The starting design is a 63-residue minibinder that lays its second and third helices against a Bet v I/Major latex protein domain-containing protein from Euphorbiaceae.

Target: MGVLTFEREMAAAIPPTKMFKVFVLEADTAIPKILPQVVKNVEIIEGNGGPGTIKKTSFAEGREVKYIKTQIDATDKDNFTHCYSAIGGDPWMDALEKVSYEIKMVSSSDGGSIIKTTTKYYPKENGEINEDQIKIGAEKGLALFKAVEAYLLANPDAYN

Starting binder: PLSEEERKELEELYEEFEEEIEKLGNPELARVVRQLFDFFPDDDDDFVDFFKDFFRQVLKDRQ

Folding the sequences together gives this model.
Amino acid sequence: MGVLTFEREMAAAIPPTKMFKVFVLEADTAIPKILPQVVKNVEIIEGNGGPGTIKKTSFAEGREVKYIKTQIDATDKDNFTHCYSAIGGDPWMDALEKVSYEIKMVSSSDGGSIIKTTTKYYPKENGEINEDQIKIGAEKGLALFKAVEAYLLANPDAYN
Amino acid sequence: PLSEEERKELEELYEEFEEEIEKLGNPELARVVRQLFDFFPDDDDDFVDFFKDFFRQVLKDRQ
């Protein structure tokens, strides 16, 4: 089984400067604050926040996934682009080597954002990955973007 | 999938939250909340609890 690639596009009513600040630049503190029912905390366990940094995201108690480890691959603040990879976790799918994510945000004509995501699933040698479960997980990811958008619309002074 | 009871509870909570949003005159928030409600995955009961907790959090943070 080769690399599985999924591309998604979502519109948001928040300009890219604020969306990128929350989801990328200040995500380690913003996401646990906005979504404490999902994310307990984010810790840098290696590196200084730039490429090569490894983070551990611990999920809220009771959730099926306890934590994931991600590595920052690249960040381009001027073009609102961020690339990172999930490289481990508890639990972790045995068939999966890693998952890479690319997020790119562009201005929309109405003053908001268009958020483009590319997710690539890298199976291990002879690994088989269930595409239906991947699609379900991707839908949960889009719902989280919508939840953050709702929070920022309800709290327009946050993260200025 | 959501039970009939769970879906009805969510719809009632959504209507309550929509009324509060309408009082604030925030049409973009109303649209996004509707999109979030409609975007609910069929097979994840955790989103019922998430939705309830999230709406309560949003209303509380506005104090």

Binder helix 2 runs along a target helix, from L142 to A154. Helix 3 lies beside it and also reaches the target loop containing L35, Q37 and V38, while binder D44, between the helices, forms a salt bridge with target K140. Nothing here is measured in a lab: every structure and outcome is a computer prediction. Each mutant is built on, and compared with, the best design so far, called the parent.

D43T changes a binder loop residue that has no steady contact with the target. The mutant is predicted to perform better than the parent. T43 makes no steady contact either, and binder Q57 loses a hydrogen bond to the backbone of target K33, so the contacts do not explain the gain. D43T is carried forward.

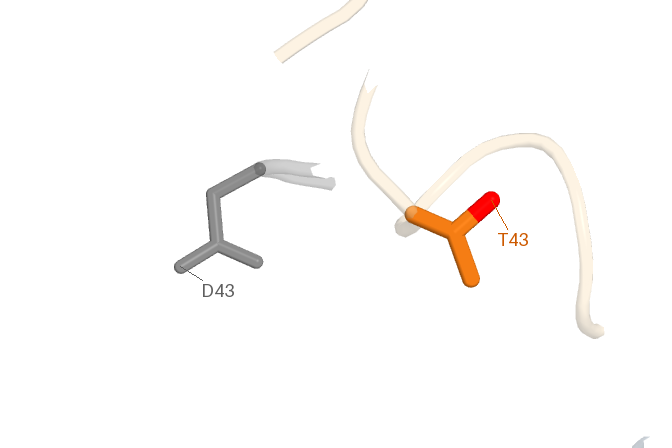
D43T, with the old binder laid onto the new pose and no target residue near enough to draw; close-ups show old side chains in gray, new ones in orange and target residues in blue. These views use one predicted model apiece and draw its polar contacts as dashes; some don't hold up in repeat predictions, and the text doesn't count them.

V32I enlarges a helix 2 valine that rests on target K146, E149, A150 and L153. In the prediction it underperforms the parent, and no reliable pose emerges. The site may be too snug for an extra methylene. The parent stays, as it does whenever a mutant fails to improve on it.

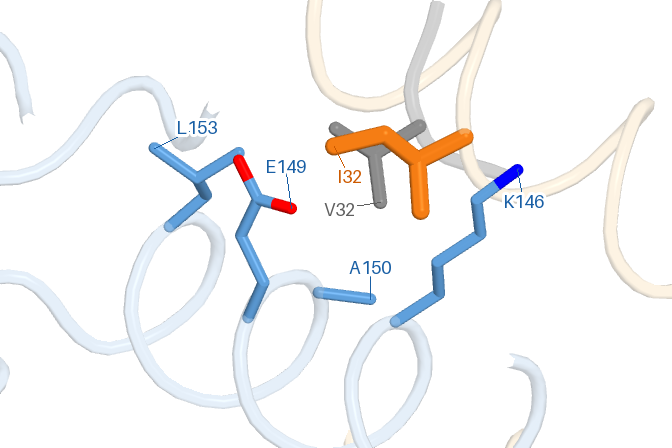
V32I beside target K146, E149, A150 and L153.

L36K replaces a leucine lying against target A143, K146 and A147. Predicted binding drops sharply, and the binder cannot be placed with confidence. Lysine would probably bury a charge against two alanines, close to the target's own positive K146.

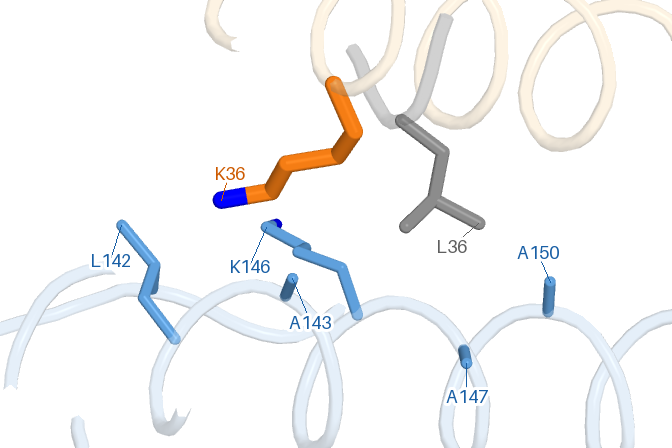
L36K laid onto the parent's pose, near target A143, K146 and A147.

L36N/V58L/R62K changes that same leucine, a valine touching target Y151, and an arginine that sits on target A154 and hydrogen-bonds to its backbone. The mutant is predicted to lower affinity, and its pose is uncertain. A polar residue at 36 is again a plausible culprit, but the three effects cannot be separated.

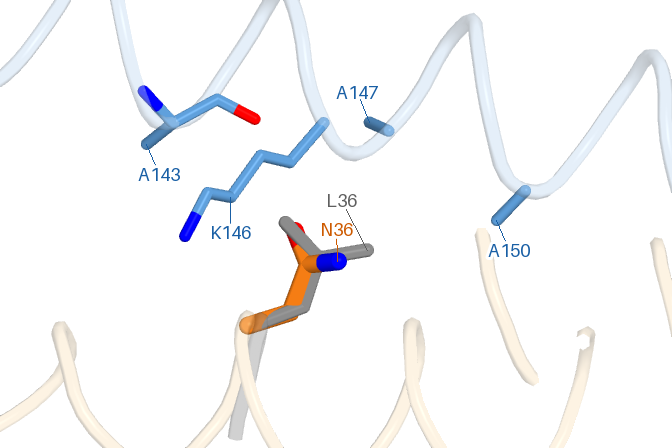
L36N near target A143, K146, A147 and A150.

L29G/R31E/F47Y alters a leucine covering target A150, L153 and A154, an arginine near the like-charged target K146, and a phenylalanine that grazes target L144. It is modelled as performing far worse than the parent, with no dependable pose. Glycine removes a nonpolar side chain and tends to destabilize helices, which makes L29G a suspect, though the others may contribute.

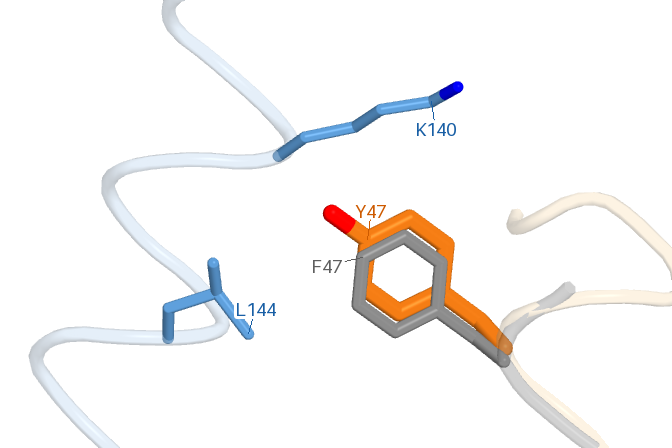
F47Y beside target K140 and L144.

R31S changes only the arginine near target K146. The prediction matches the parent. Serine has no steady target contact, which suggests that the arginine is dispensable and that its repulsion from K146 costs little.

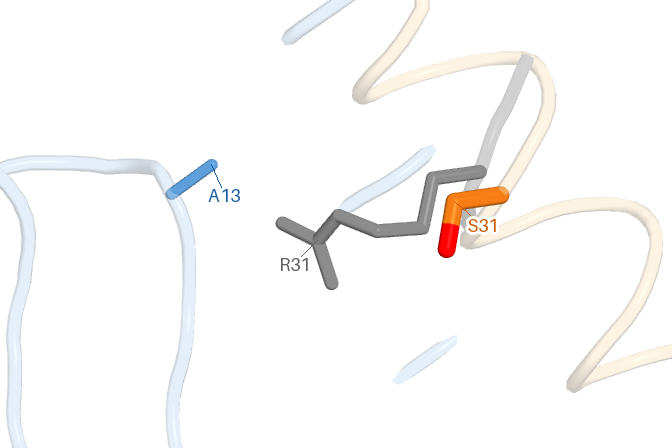
R31S with target A13.

V58L tests by itself the helix 3 valine that touches target Y151. Predicted binding stays put. Leucine keeps Y151 and adds target A150 and A154, so extra contact need not bring a gain. The earlier loss with L36N/V58L/R62K therefore more likely comes from the other two mutations.

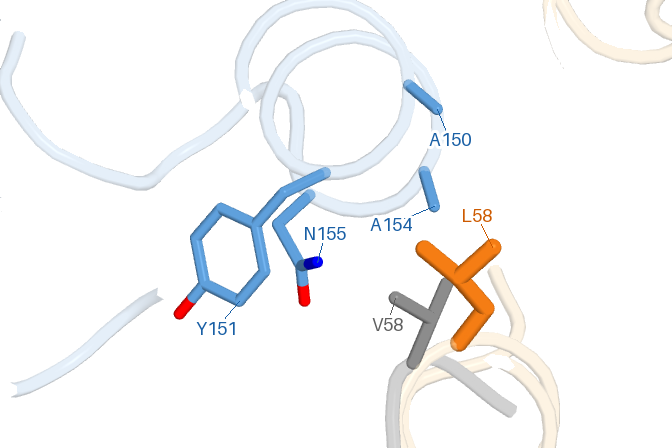
V58L among target A150, Y151, A154 and N155.

N26W replaces a loop asparagine that only brushes target L153. The mutant is predicted to lower affinity greatly and has no trustworthy pose. So light a contact does not explain the loss; tryptophan may crowd the interface edge or disturb the turn into helix 2.

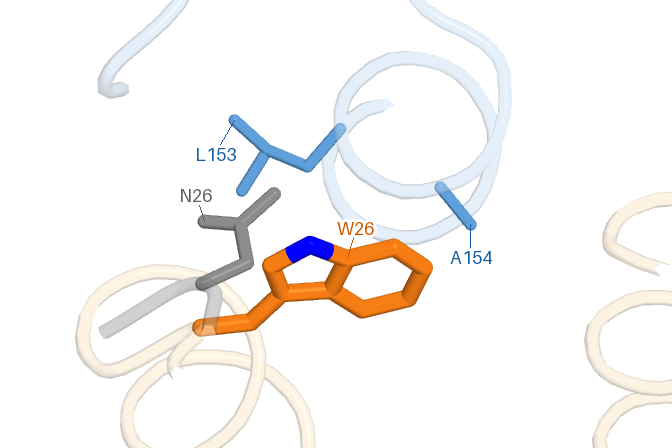
N26W near target L153 and A154.

R62L replaces the arginine that lies on target A154 and hydrogen-bonds to its backbone. The computed performance is worse than the parent's, and the placement is uncertain. Leucine's side chain cannot donate a hydrogen bond, which may matter at the end of a target helix, where backbone carbonyls lack partners.

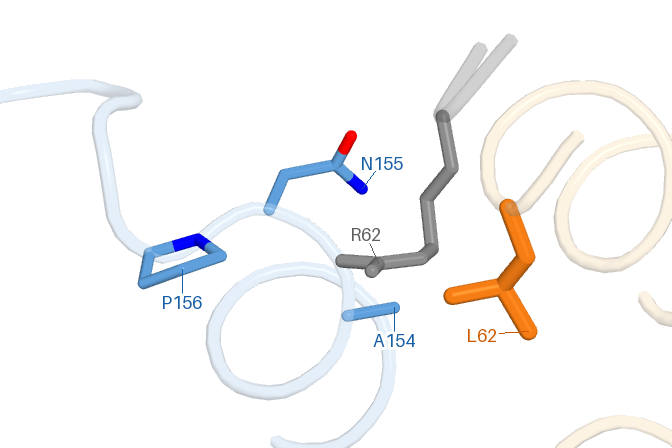
R62L laid onto the parent's pose, beside target A154, N155 and P156.

F54M changes a helix 3 phenylalanine nestled against target L35, A147, A150 and Y151. It is predicted to underperform the parent, with no reliable pose. Methionine is also nonpolar, so the broad, rigid ring is probably what suits this spot between the target's loop and helix.

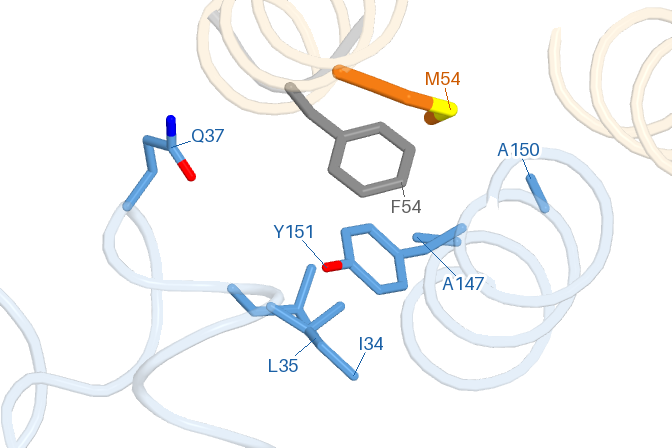
F54M laid onto the parent's pose, near target L35, A147, A150 and Y151.

F39Y adds a hydroxyl to a helix 2 residue that has no steady target contact in this parent. Expected binding is essentially unchanged. Tyrosine settles against target L142 and A143 while binder L36 loses touch with A143, so one contact may simply offset another.

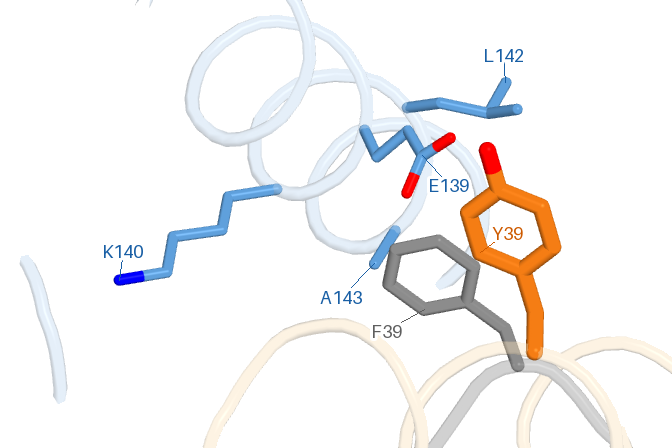
F39Y beside target E139, K140, L142 and A143.

D46Y replaces a helix 3 aspartate that just grazes target R63. The mutant is predicted to preserve affinity. Tyrosine lies against R63, so there seems to be room for a ring here, but no net benefit.

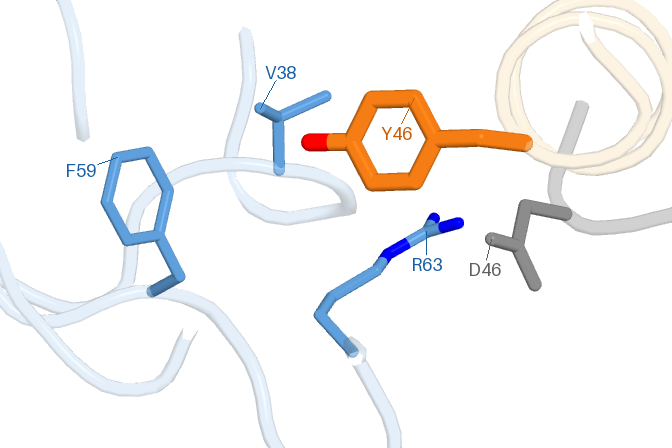
D46Y with target V38, F59 and R63.

F39I/D42K/F50H changes two helix 2 residues without steady target contacts, plus a phenylalanine resting on target L35, Q37, V38 and A147. It is predicted to perform better than the parent. I39 meets target E139, L142 and A143, K42 lies against the oppositely charged E139, and H50 touches target R63. Binder T43 also gains target K140, and binder F51 gains A147. Fuller coverage of the target helix may be the reason, though no single mutation can be credited. All three are carried forward.

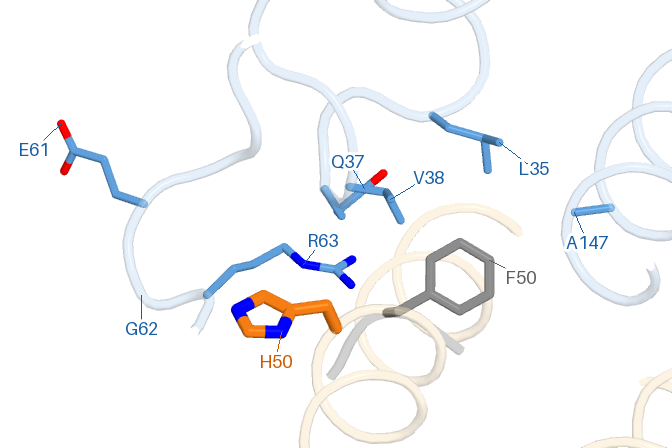
F50H near target L35, Q37, V38, R63 and A147.

F40T shrinks a helix 2 phenylalanine that makes only glancing contact with target A143. In the prediction it falls far short of the parent, and the pose is unreliable. That contact hardly accounts for the loss; the ring may instead support the binder's own core.

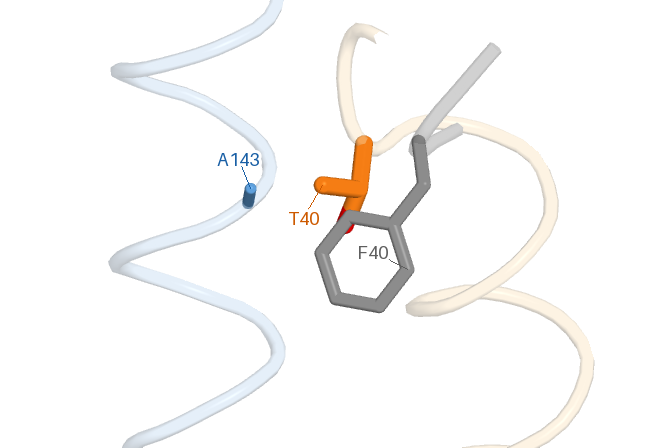
F40T with target A143.

I39M replaces the new isoleucine, which touches target E139, L142 and A143. Predicted binding goes down steeply. Methionine keeps L142 and A143 but trades E139 for K146. Binder F54 gains target A150, while binder T43 and F47 lose target K140 and binder D46 loses a salt bridge to target R63. The flexible side chain may seat the binder differently. Aromatic residues served here in an earlier parent, so the preference may depend on the neighbours.

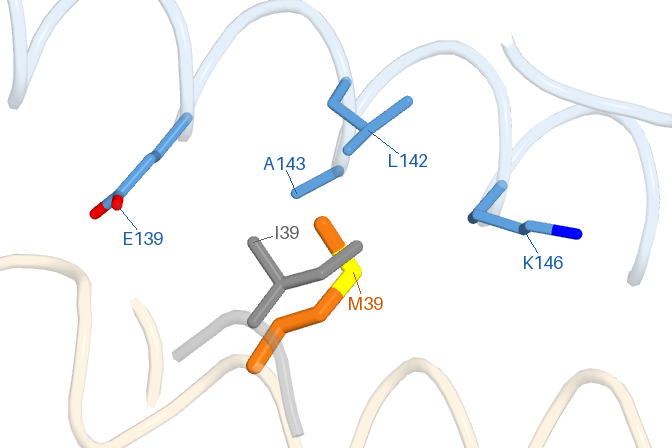
I39M beside target E139, L142, A143 and K146.

D46E lengthens the aspartate that, in this parent, forms the salt bridge with target R63. The mutant is predicted to enhance affinity greatly. Yet E46 gives up that bridge and only brushes target K66, so its contacts do not explain the gain. Glutamate favors helices more than aspartate does and may steady the start of helix 3. D46E is carried forward.

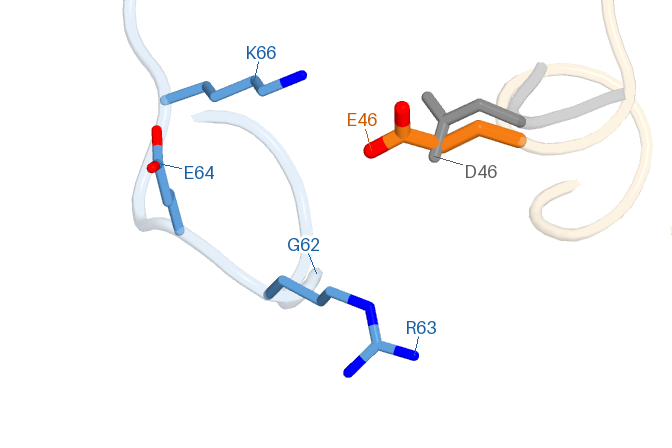
D46E near target G62, R63, E64 and K66.

K8A/Q35E/R62Q changes a glutamine hydrogen-bonded to target K146, along with a helix 1 lysine and the helix 3 arginine, neither of which steadily contacts the target in this parent. The computed performance is on a par with the parent's. A8 stays clear of the target. E35 forms a salt bridge with K146 but sits near the like-charged target E149, and these effects may cancel. Q62 lies on target A154 and hydrogen-bonds to its backbone, as arginine did earlier and a leucine side chain cannot.

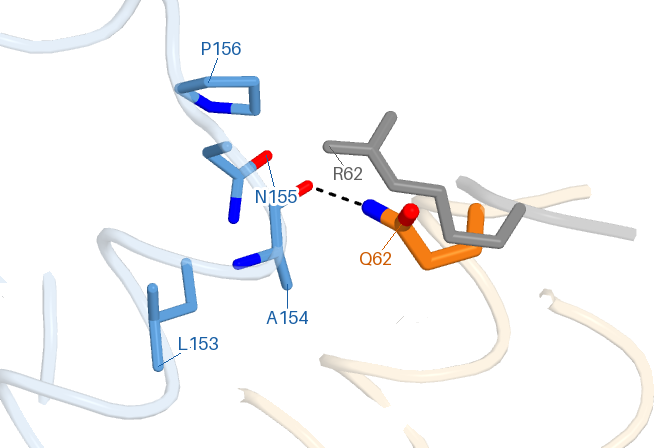
R62Q beside target L153, A154, N155 and P156.

E28D/L29K/F51S changes a glutamate touching target L153, the leucine over target A150, L153 and A154, and a phenylalanine against target V38, L144 and A147. It is predicted to underperform the parent by a wide margin, with no dependable pose. Losing two nonpolar contacts at once is a likely cause, though the blame cannot be divided.

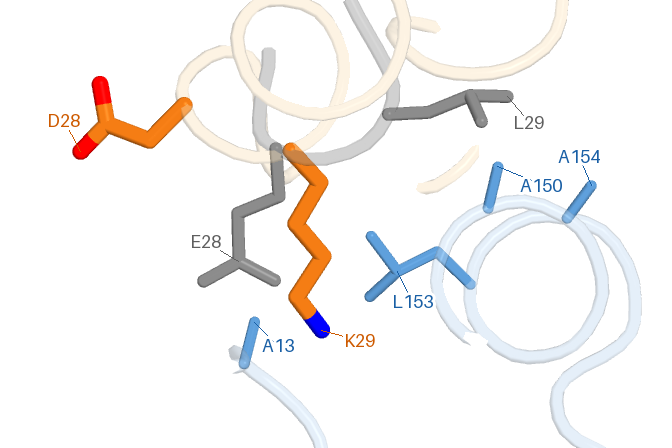
L29K and E28D near target A13, A150, L153 and A154.

The best design overall is F39I/D42K/D43T/D46E/F50H, which has a confidently modelled interface and is predicted to bind far better than the start.

Final binder: PLSEEERKELEELYEEFEEEIEKLGNPELARVVRQLFDIFPKTDDEFVDHFKDFFRQVLKDRQ

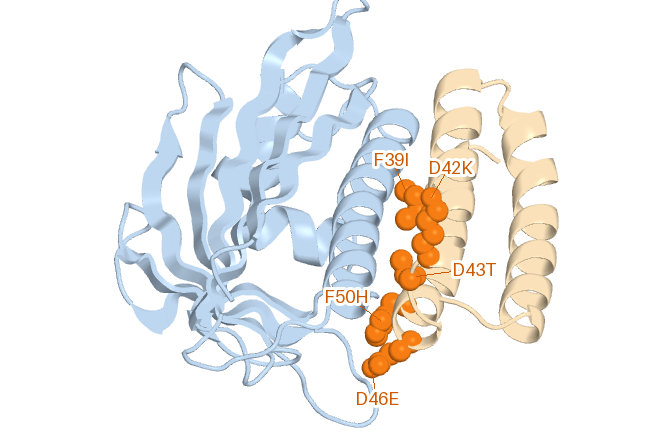
The final complex, with the target in pale blue, the binder in pale orange and the side chains that differ from the start as orange spheres.

The predictions favor a closely fitted nonpolar surface over the target helix, especially its alanines A143, A147, A150 and A154. On binder helix 2 that means leucine at 29 and 36, valine at 32 and, in the final setting, isoleucine at 39. On helix 3, phenylalanines at 47 and 51 cover the region around target L144, and F54 meets target L35 and Q37. The evidence for 29, 47 and 51 comes only from combined mutations and modelled contacts.

Around that surface, the predictions favor polar side chains: binder Q35 at target K146, K42 and T43 near E139, D44 paired with K140, and H50 hydrogen-bonded to the backbone of Q37. Glutamate is preferred at 46, and arginine or glutamine suits 62, while 31 and 58 tolerate the changes tried singly. They argue against charged or polar residues in the nonpolar strip, extra bulk at 26 or 32, methionine at 39 or 54, leucine at 62, and shrinking F40, even though it makes little contact with the target.